Client: The target is a flavodoxin family protein from uncultured Veillonella sp.

Target sequence: MSTIILYSSLTGNTKSVAEAMASVMPEGTPCVPVKEAPANLGDYDTVFLGFWVDRGTANKEATKLIETLTNKHIVFFATLGMYADSDHARESIEKASALLPNKESL

Starting nanobody, numbered sequentially: EVQLVESGGGLVQPGGSLRLSCAASGYASRIIVRGWYRQAPGKGREFVAAIVLAVIEIYADSVKGRFTISRDNSKNTVYLQMNSLRAEDTAVYYCAASVLNSGTARYWGQGTQVTVSS

Predicted complex (target, then binder):
Amino acid sequence: MSTIILYSSLTGNTKSVAEAMASVMPEGTPCVPVKEAPANLGDYDTVFLGFWVDRGTANKEATKLIETLTNKHIVFFATLGMYADSDHARESIEKASALLPNKESL
Amino acid sequence: EVQLVESGGGLVQPGGSLRLSCAASGYASRIIVRGWYRQAPGKGREFVAAIVLAVIEIYADSVKGRFTISRDNSKNTVYLQMNSLRAEDTAVYYCAASVLNSGTARYWGQGTQVTVSS
Repeated sequence: MSTIILYSSLTGNTKSVAEAMASVMPEGTPCVPVKEAPANLGDYDTVFLGFWVDRGTANKEATKLIETLTNKHIVFFATLGMYADSDHARESIEKASALLPNKESL
Repeated sequence: EVQLVESGGGLVQPGGSLRLSCAASGYASRIIVRGWYRQAPGKGREFVAAIVLAVIEIYADSVKGRFTISRDNSKNTVYLQMNSLRAEDTAVYYCAASVLNSGTARYWGQGTQVTVSS
């Protein structure tokens, strides 16, 4: 099963989490910024998408991508400052999930 | 910095179960990923399971449905519940952790042997 990790990071915190996640994935799993998403993004079975929380929701760059994602499995992760607030991050992840074209991807 | 100690390995028959534990100490409050890897004789180390930000569980395809990663209430210990064990699960199991802002660096435990033998 093919997996890619994408992140949209403001201060580097989301990038740091994405890189740590990549370190536990199979060797060669791509981990790239949203701006550098590959042309074959739609070919991946699983997309992990990390964003920073912008006023209770995914940041704008991440939101734009989310609205186009149709991959089989999409998993979000989020940062809010240095220490992700699990309750606040949960709400932001729920809002991001609502933007997906196909809710079956969750 | 971060110290990881595994326990719970042993000898078990095929179809059996074991629960591995990994206790973290030191700089544990900044751990963002904890996971399990394994290395069979003559093979490279392979990913088994991880938990990211205490919420995202990731499993290798070979163990999905059989193994479960979890954390205790104190968040100092992660577990790997291994069910329906097979001979090919025989390996040394290593706990690993990543800390915020350490890049791809990982801290490793010393490993615990799991042997599945009929």

Consultant: Every structure and outcome here is computed rather than measured.

Client: The binder's Ser98, in CDR3, rests against target Ala20 and hydrogen-bonds to target Ser23. What would you expect from Ser98Thr?

Consultant: Stronger binding, probably, so this becomes the incumbent. Thr98 only grazes Ala20 and loses the hydrogen bond, while binder Ile58 gains target Val24 and binder Leu100 gains target Ser16. Other hydrogen bonds disappear too, so the contacts offer no clear explanation.

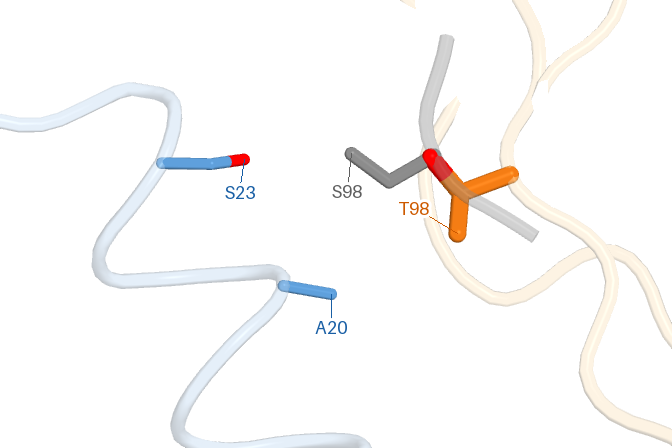
Ser98Thr near target Ala20 and Ser23, with the old side chain gray, the new orange and target residues blue. Only one of the repeated predictions is pictured each time, with dashes for its possible hydrogen bonds; the discussion ignores those that don't recur across predictions.

Client: In CDR2, Val52 touches target Met21, and Ile56 touches target Phe48, Val75 and Phe77. Do Val52Ile and Ile56Val together enhance binding?

Consultant: No, predicted binding is diminished. Ile52 adds target Val24, but Val56 keeps only Phe48. This step alone cannot apportion the blame.

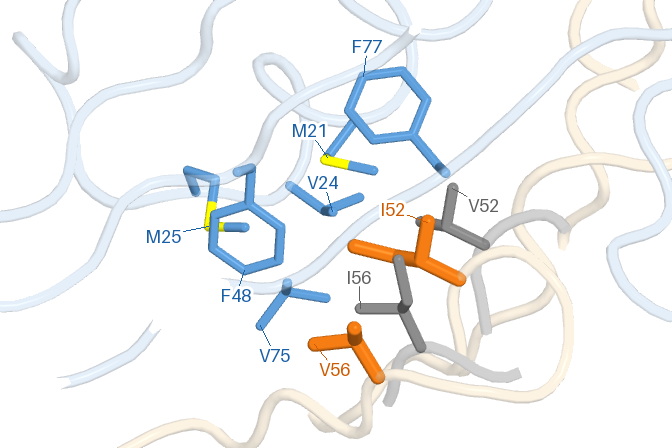
Val52Ile and Ile56Val with target Met21, Val24, Phe48, Val75 and Phe77.

Client: Does Thr98Phe, replacing that light contact with target Ala20, raise, lower or preserve binding?

Consultant: It roughly preserves predicted binding, and Thr98 stays. The ring merely brushes target Ala20, Ser23 and Val24, suggesting room for bulk but little reward.

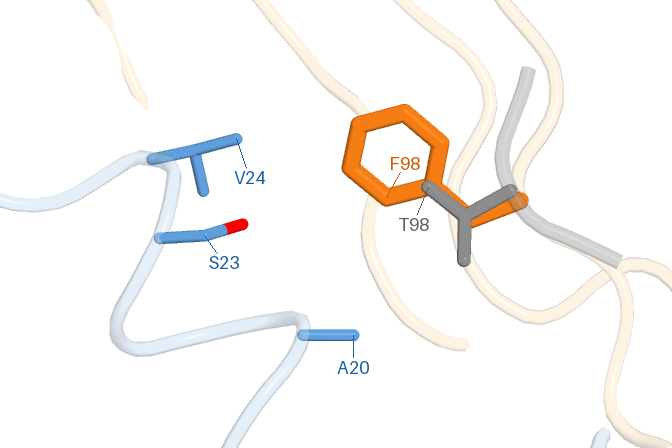
Thr98Phe beside target Ala20, Ser23 and Val24.

Client: Val33, in CDR1, sits against target Ala20. Would Val33Ala make the binder better?

Consultant: Probably not; it looks far worse. No reliable bound pose emerges. Valine's branched side chain may help seat the binder against that helix.

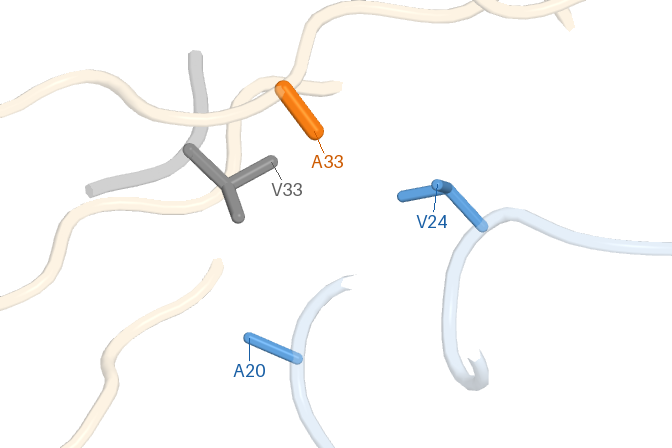
Val33Ala near target Ala20 and Val24.

Client: What would Val52Ile alone do, at the contact with target Met21?

Consultant: Probably weaken binding. Ile52 again adds target Val24, but a salt bridge between binder Lys75 and target Asp85 disappears. The extra methyl group may nudge a close-fitting surface out of position.

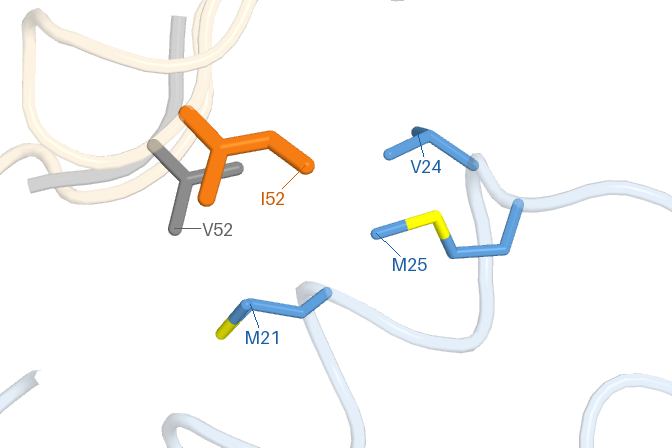
Val52Ile with target Met21, Val24 and Met25.

Client: Arg106, in CDR3, just grazes target Ser23. What would you expect from Arg106Val combined with Val52Ile, beside target Met21?

Consultant: Expect much weaker binding, with no dependable pose. Val52Ile alone cost less, which casts suspicion on Arg106Val or the combination.

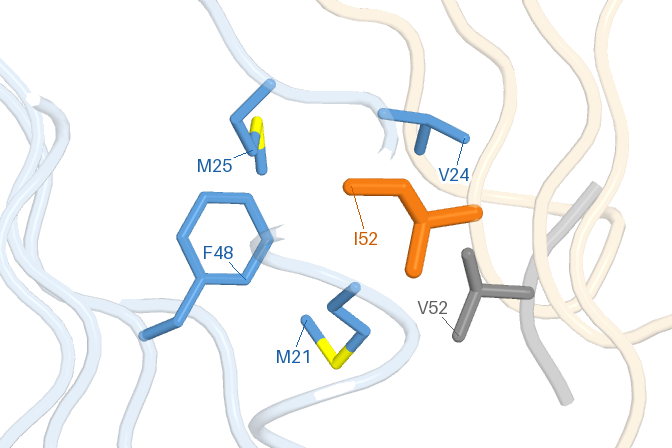
Val52Ile from this pair, with target Met21, Val24, Met25 and Phe48.

Client: Ala28, in CDR1, has no lasting target contact. Is binding enhanced by Ala28Ile plus Val52Ile at the Met21 contact?

Consultant: No, the prediction is diminished binding. Ile28 finds no steady partner, Ile52 touches target Met21, and binder Lys75 again loses its salt bridge. The result resembles Val52Ile alone.

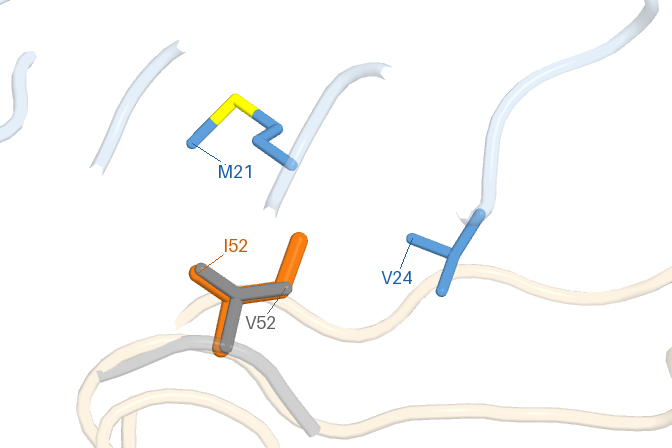
Val52Ile from this pair, beside target Met21 and Val24.

Client: Does Arg106Val alone, at that faint contact with target Ser23, raise, lower or preserve binding?

Consultant: It lowers predicted binding sharply, leaving no trustworthy pose. So slight a contact hardly explains this. Arginine's reach or charge may matter, since it hydrogen-bonds to Ser23's backbone in the starting design.

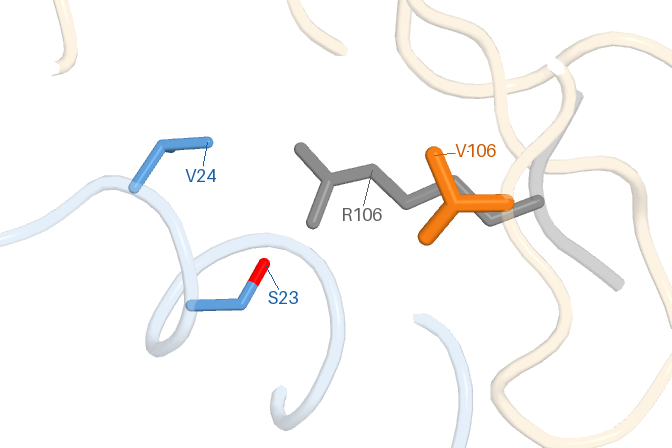
Arg106Val laid onto the earlier design's pose, near target Ser23 and Val24.

Client: Would Ile56Val alone, facing target Phe48, Val75 and Phe77, improve the binder?

Consultant: Probably not; it looks worse. Val56 retains Phe48 but loses the other two, and binder Lys75's salt bridge goes. Valine seems too short to span these hydrophobic strand residues.

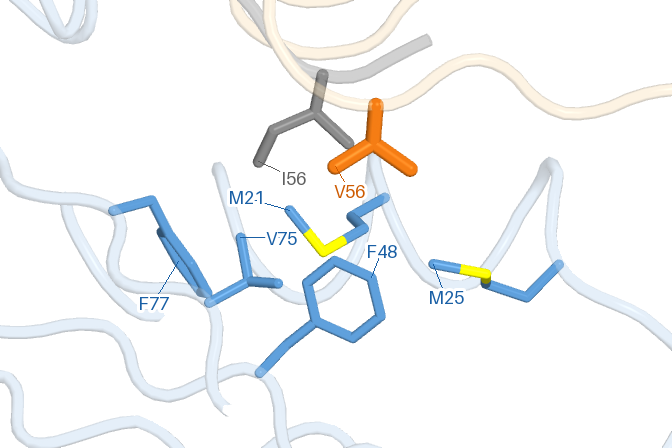
Ile56Val with target Phe48, Val75 and Phe77.

Client: Val55, in CDR2, makes no consistent target contact. What might Val55Arg do?

Consultant: Probably strengthen binding; it joins Thr98 in the new incumbent. Arg55 hydrogen-bonds to target Phe76's backbone and lies against target Ser86. Its long side chain apparently reaches a polar partner that valine could neither reach nor satisfy.

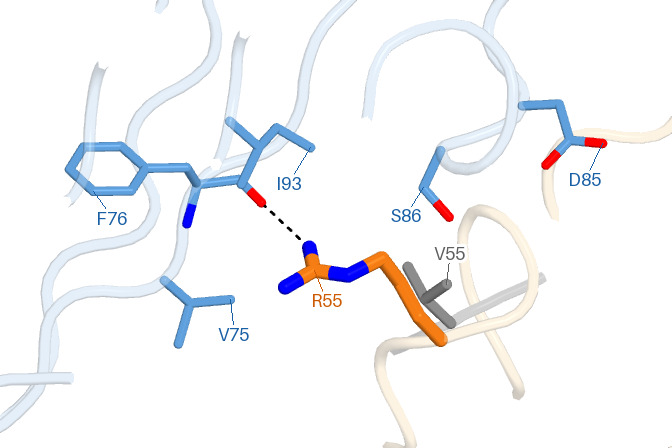
Val55Arg among target Val75, Phe76, Asp85, Ser86 and Ile93.

Client: Val33 still touches target Ala20. What would you expect from Val33Ala in this incumbent?

Consultant: Weaker binding, likely, though this time a pose holds. Ala33 touches target Val24 instead, and binder Leu100 loses target Asn13, while binder Arg106 gains a hydrogen bond to target Ser23's backbone. Arg55 may cushion the loss, but valine is favored in both backgrounds.

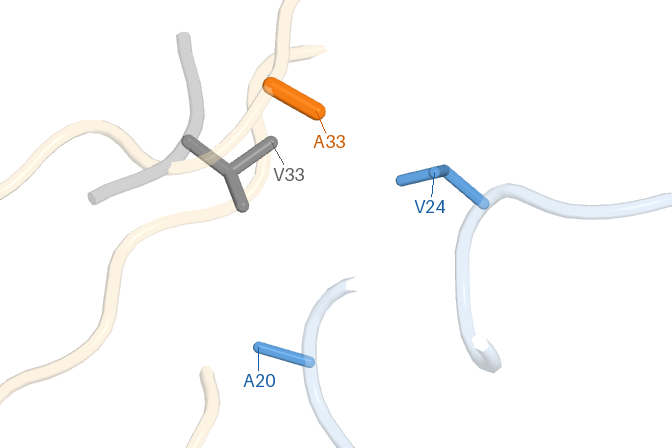
Val33Ala beside target Ala20 and Val24.

Client: Ala50, in CDR2, meets target Val24, while Thr104, in CDR3, skims target Ser16. Do Ala50Thr and Thr104Ile enhance binding?

Consultant: No, predicted binding is greatly diminished. Thr50 still meets Val24, and Ile104 sits more firmly against Ser16, so the contacts don't explain it. A hydroxyl beside valine or a hydrophobic group beside serine could be unfavorable, but neither mutation is isolated.

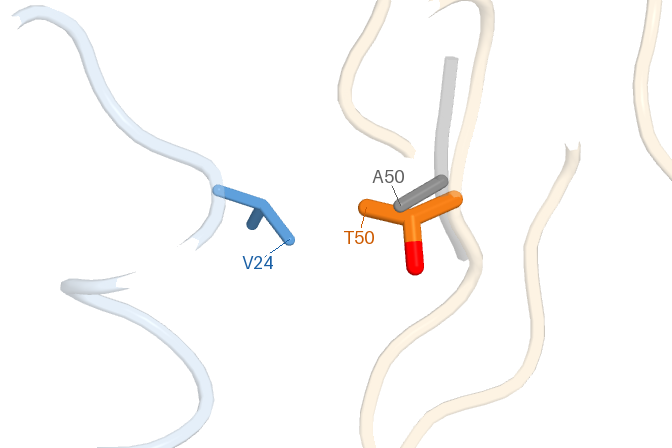
Ala50Thr from this pair, beside target Val24.

Client: Ala105, in CDR3, has no stable target contact. Does Ala105Val raise, lower or preserve binding?

Consultant: It is predicted to preserve it, and the incumbent stands. Val105 also stays clear of the target, which probably explains the indifference, although binder Arg30 picks up target Tyr83.

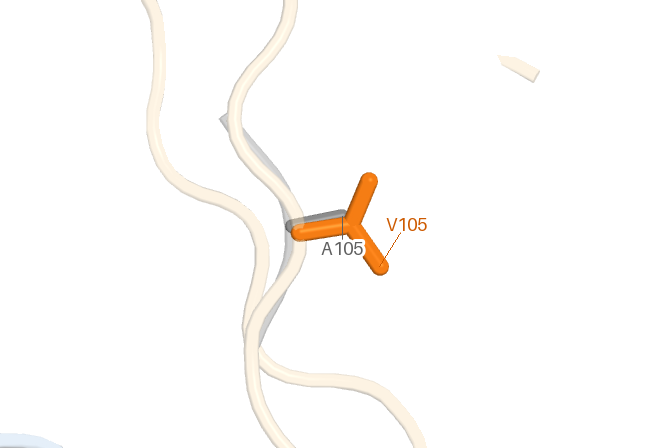
Ala105Val, with no target residue close enough to draw.

Client: Neither Val99 nor Gly103, both in CDR3, steadily touches the target. Would Val99Tyr with Gly103Pro make the binder better?

Consultant: Probably, yes, and both enter the incumbent. Pro103 settles against target Ser16, Glu19 and Ala20, while Tyr99 has no steady contact. Binder Arg71 gains a salt bridge to target Asp85, and binder Ile56 trades target Phe48 for Phe77. Proline may stiffen the loop while covering the helix, but the credit belongs to the pair.

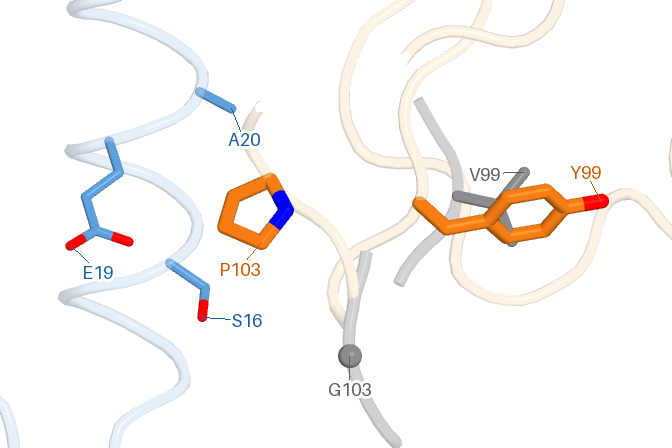
Val99Tyr and Gly103Pro, with the old binder laid onto the new pose, near target Ser16, Glu19 and Ala20.

Client: Ile58, in CDR2, lies against target Val24 and Met25. What would Ile58Phe do to binding, if anything?

Consultant: Probably nothing, so Ile58 stays. Phe58 adds target Met21 and Phe48, but the binder's Arg30, Ile56 and Pro103 lose the target's Met82, Phe77 and Ala20, respectively. Gains and losses seem to cancel.

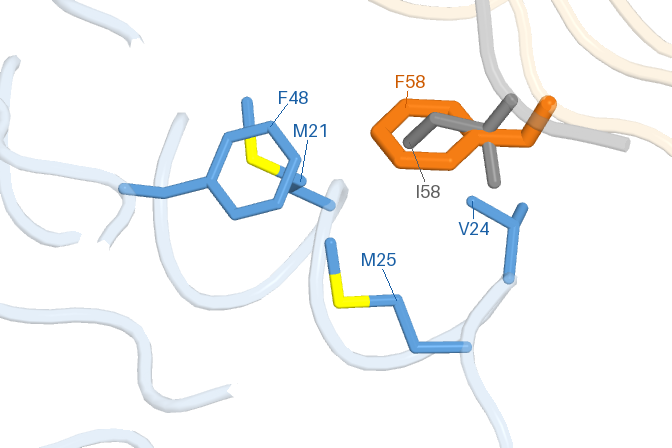
Ile58Phe among target Met21, Val24, Met25 and Phe48.

Client: Ile56 now touches target Val75 and Phe77. What would you expect from Ile56Tyr?

Consultant: Expect much weaker binding. Tyr56 keeps Val75, loses Phe77 and hydrogen-bonds to target Phe76's backbone, while binder Arg55 loses its own bond there. Binder Arg71's salt bridge and binder Ile58's contact with target Val24 also vanish. The bulky ring probably displaces its neighbors; with valine also worse, this site seems selective for size and shape.

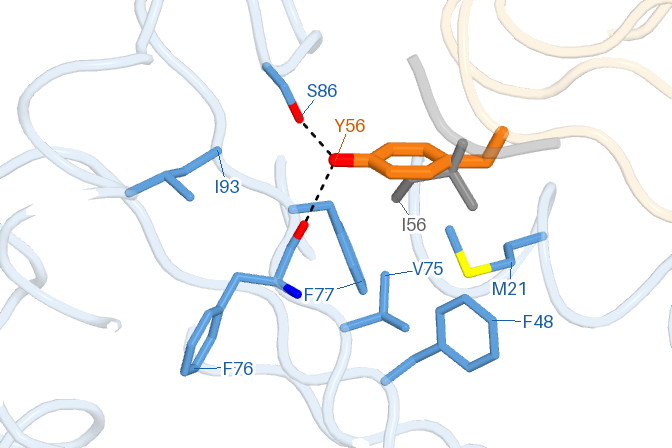
Ile56Tyr with target Val75, Phe76 and Phe77.

Client: Which design is best overall?

Consultant: The incumbent carrying Ser98Thr, Val55Arg, Val99Tyr and Gly103Pro. It is predicted to bind far better than the start, with a confidently modelled interface.

Its sequence: EVQLVESGGGLVQPGGSLRLSCAASGYASRIIVRGWYRQAPGKGREFVAAIVLARIEIYADSVKGRFTISRDNSKNTVYLQMNSLRAEDTAVYYCAATYLNSPTARYWGQGTQVTVSS

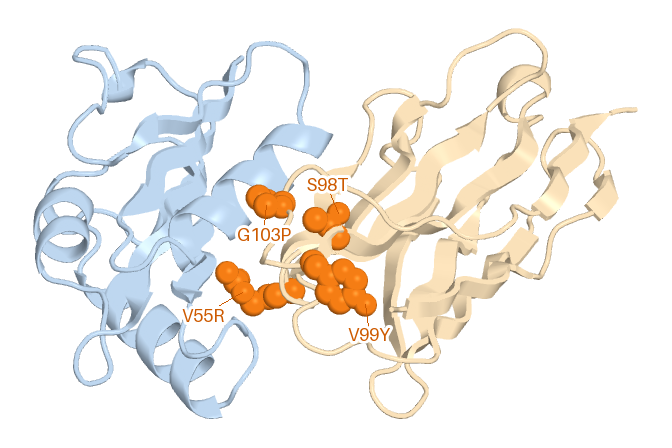
The final complex, with the target pale blue, the binder pale orange and side chains differing from the start as orange spheres.

Client: What does this target want from a binder?

Consultant: The predictions favor a closely fitted hydrophobic center. The binder's Ile32, Phe47, Val52, Leu53 and Ile58 cover the target's Val17, Ala20, Met21, Val24 and Met25, while binder Ile56 spans target Val75 and Phe77. In CDR3, Leu100 meets target Asn13 and Met82, and Pro103, introduced with Tyr99, lies along the helix.

Around that center, they favor long polar side chains: binder Arg55 bonding to target Phe76's backbone, Arg71 pairing with target Asp85, and Arg106 bonding to target Ser23. Binder Arg30 also rests on target Met82 and uses its backbone to bond to target Tyr83.

On the binder, threonine is preferred to serine at 98, and extra bulk at 58, 98 or 105 is tolerated without predicted gain. The predictions argue against shrinking Val33, enlarging Val52, swapping Ile56 for valine or tyrosine, replacing Arg106 with valine, and combining Ala50Thr with Thr104Ile.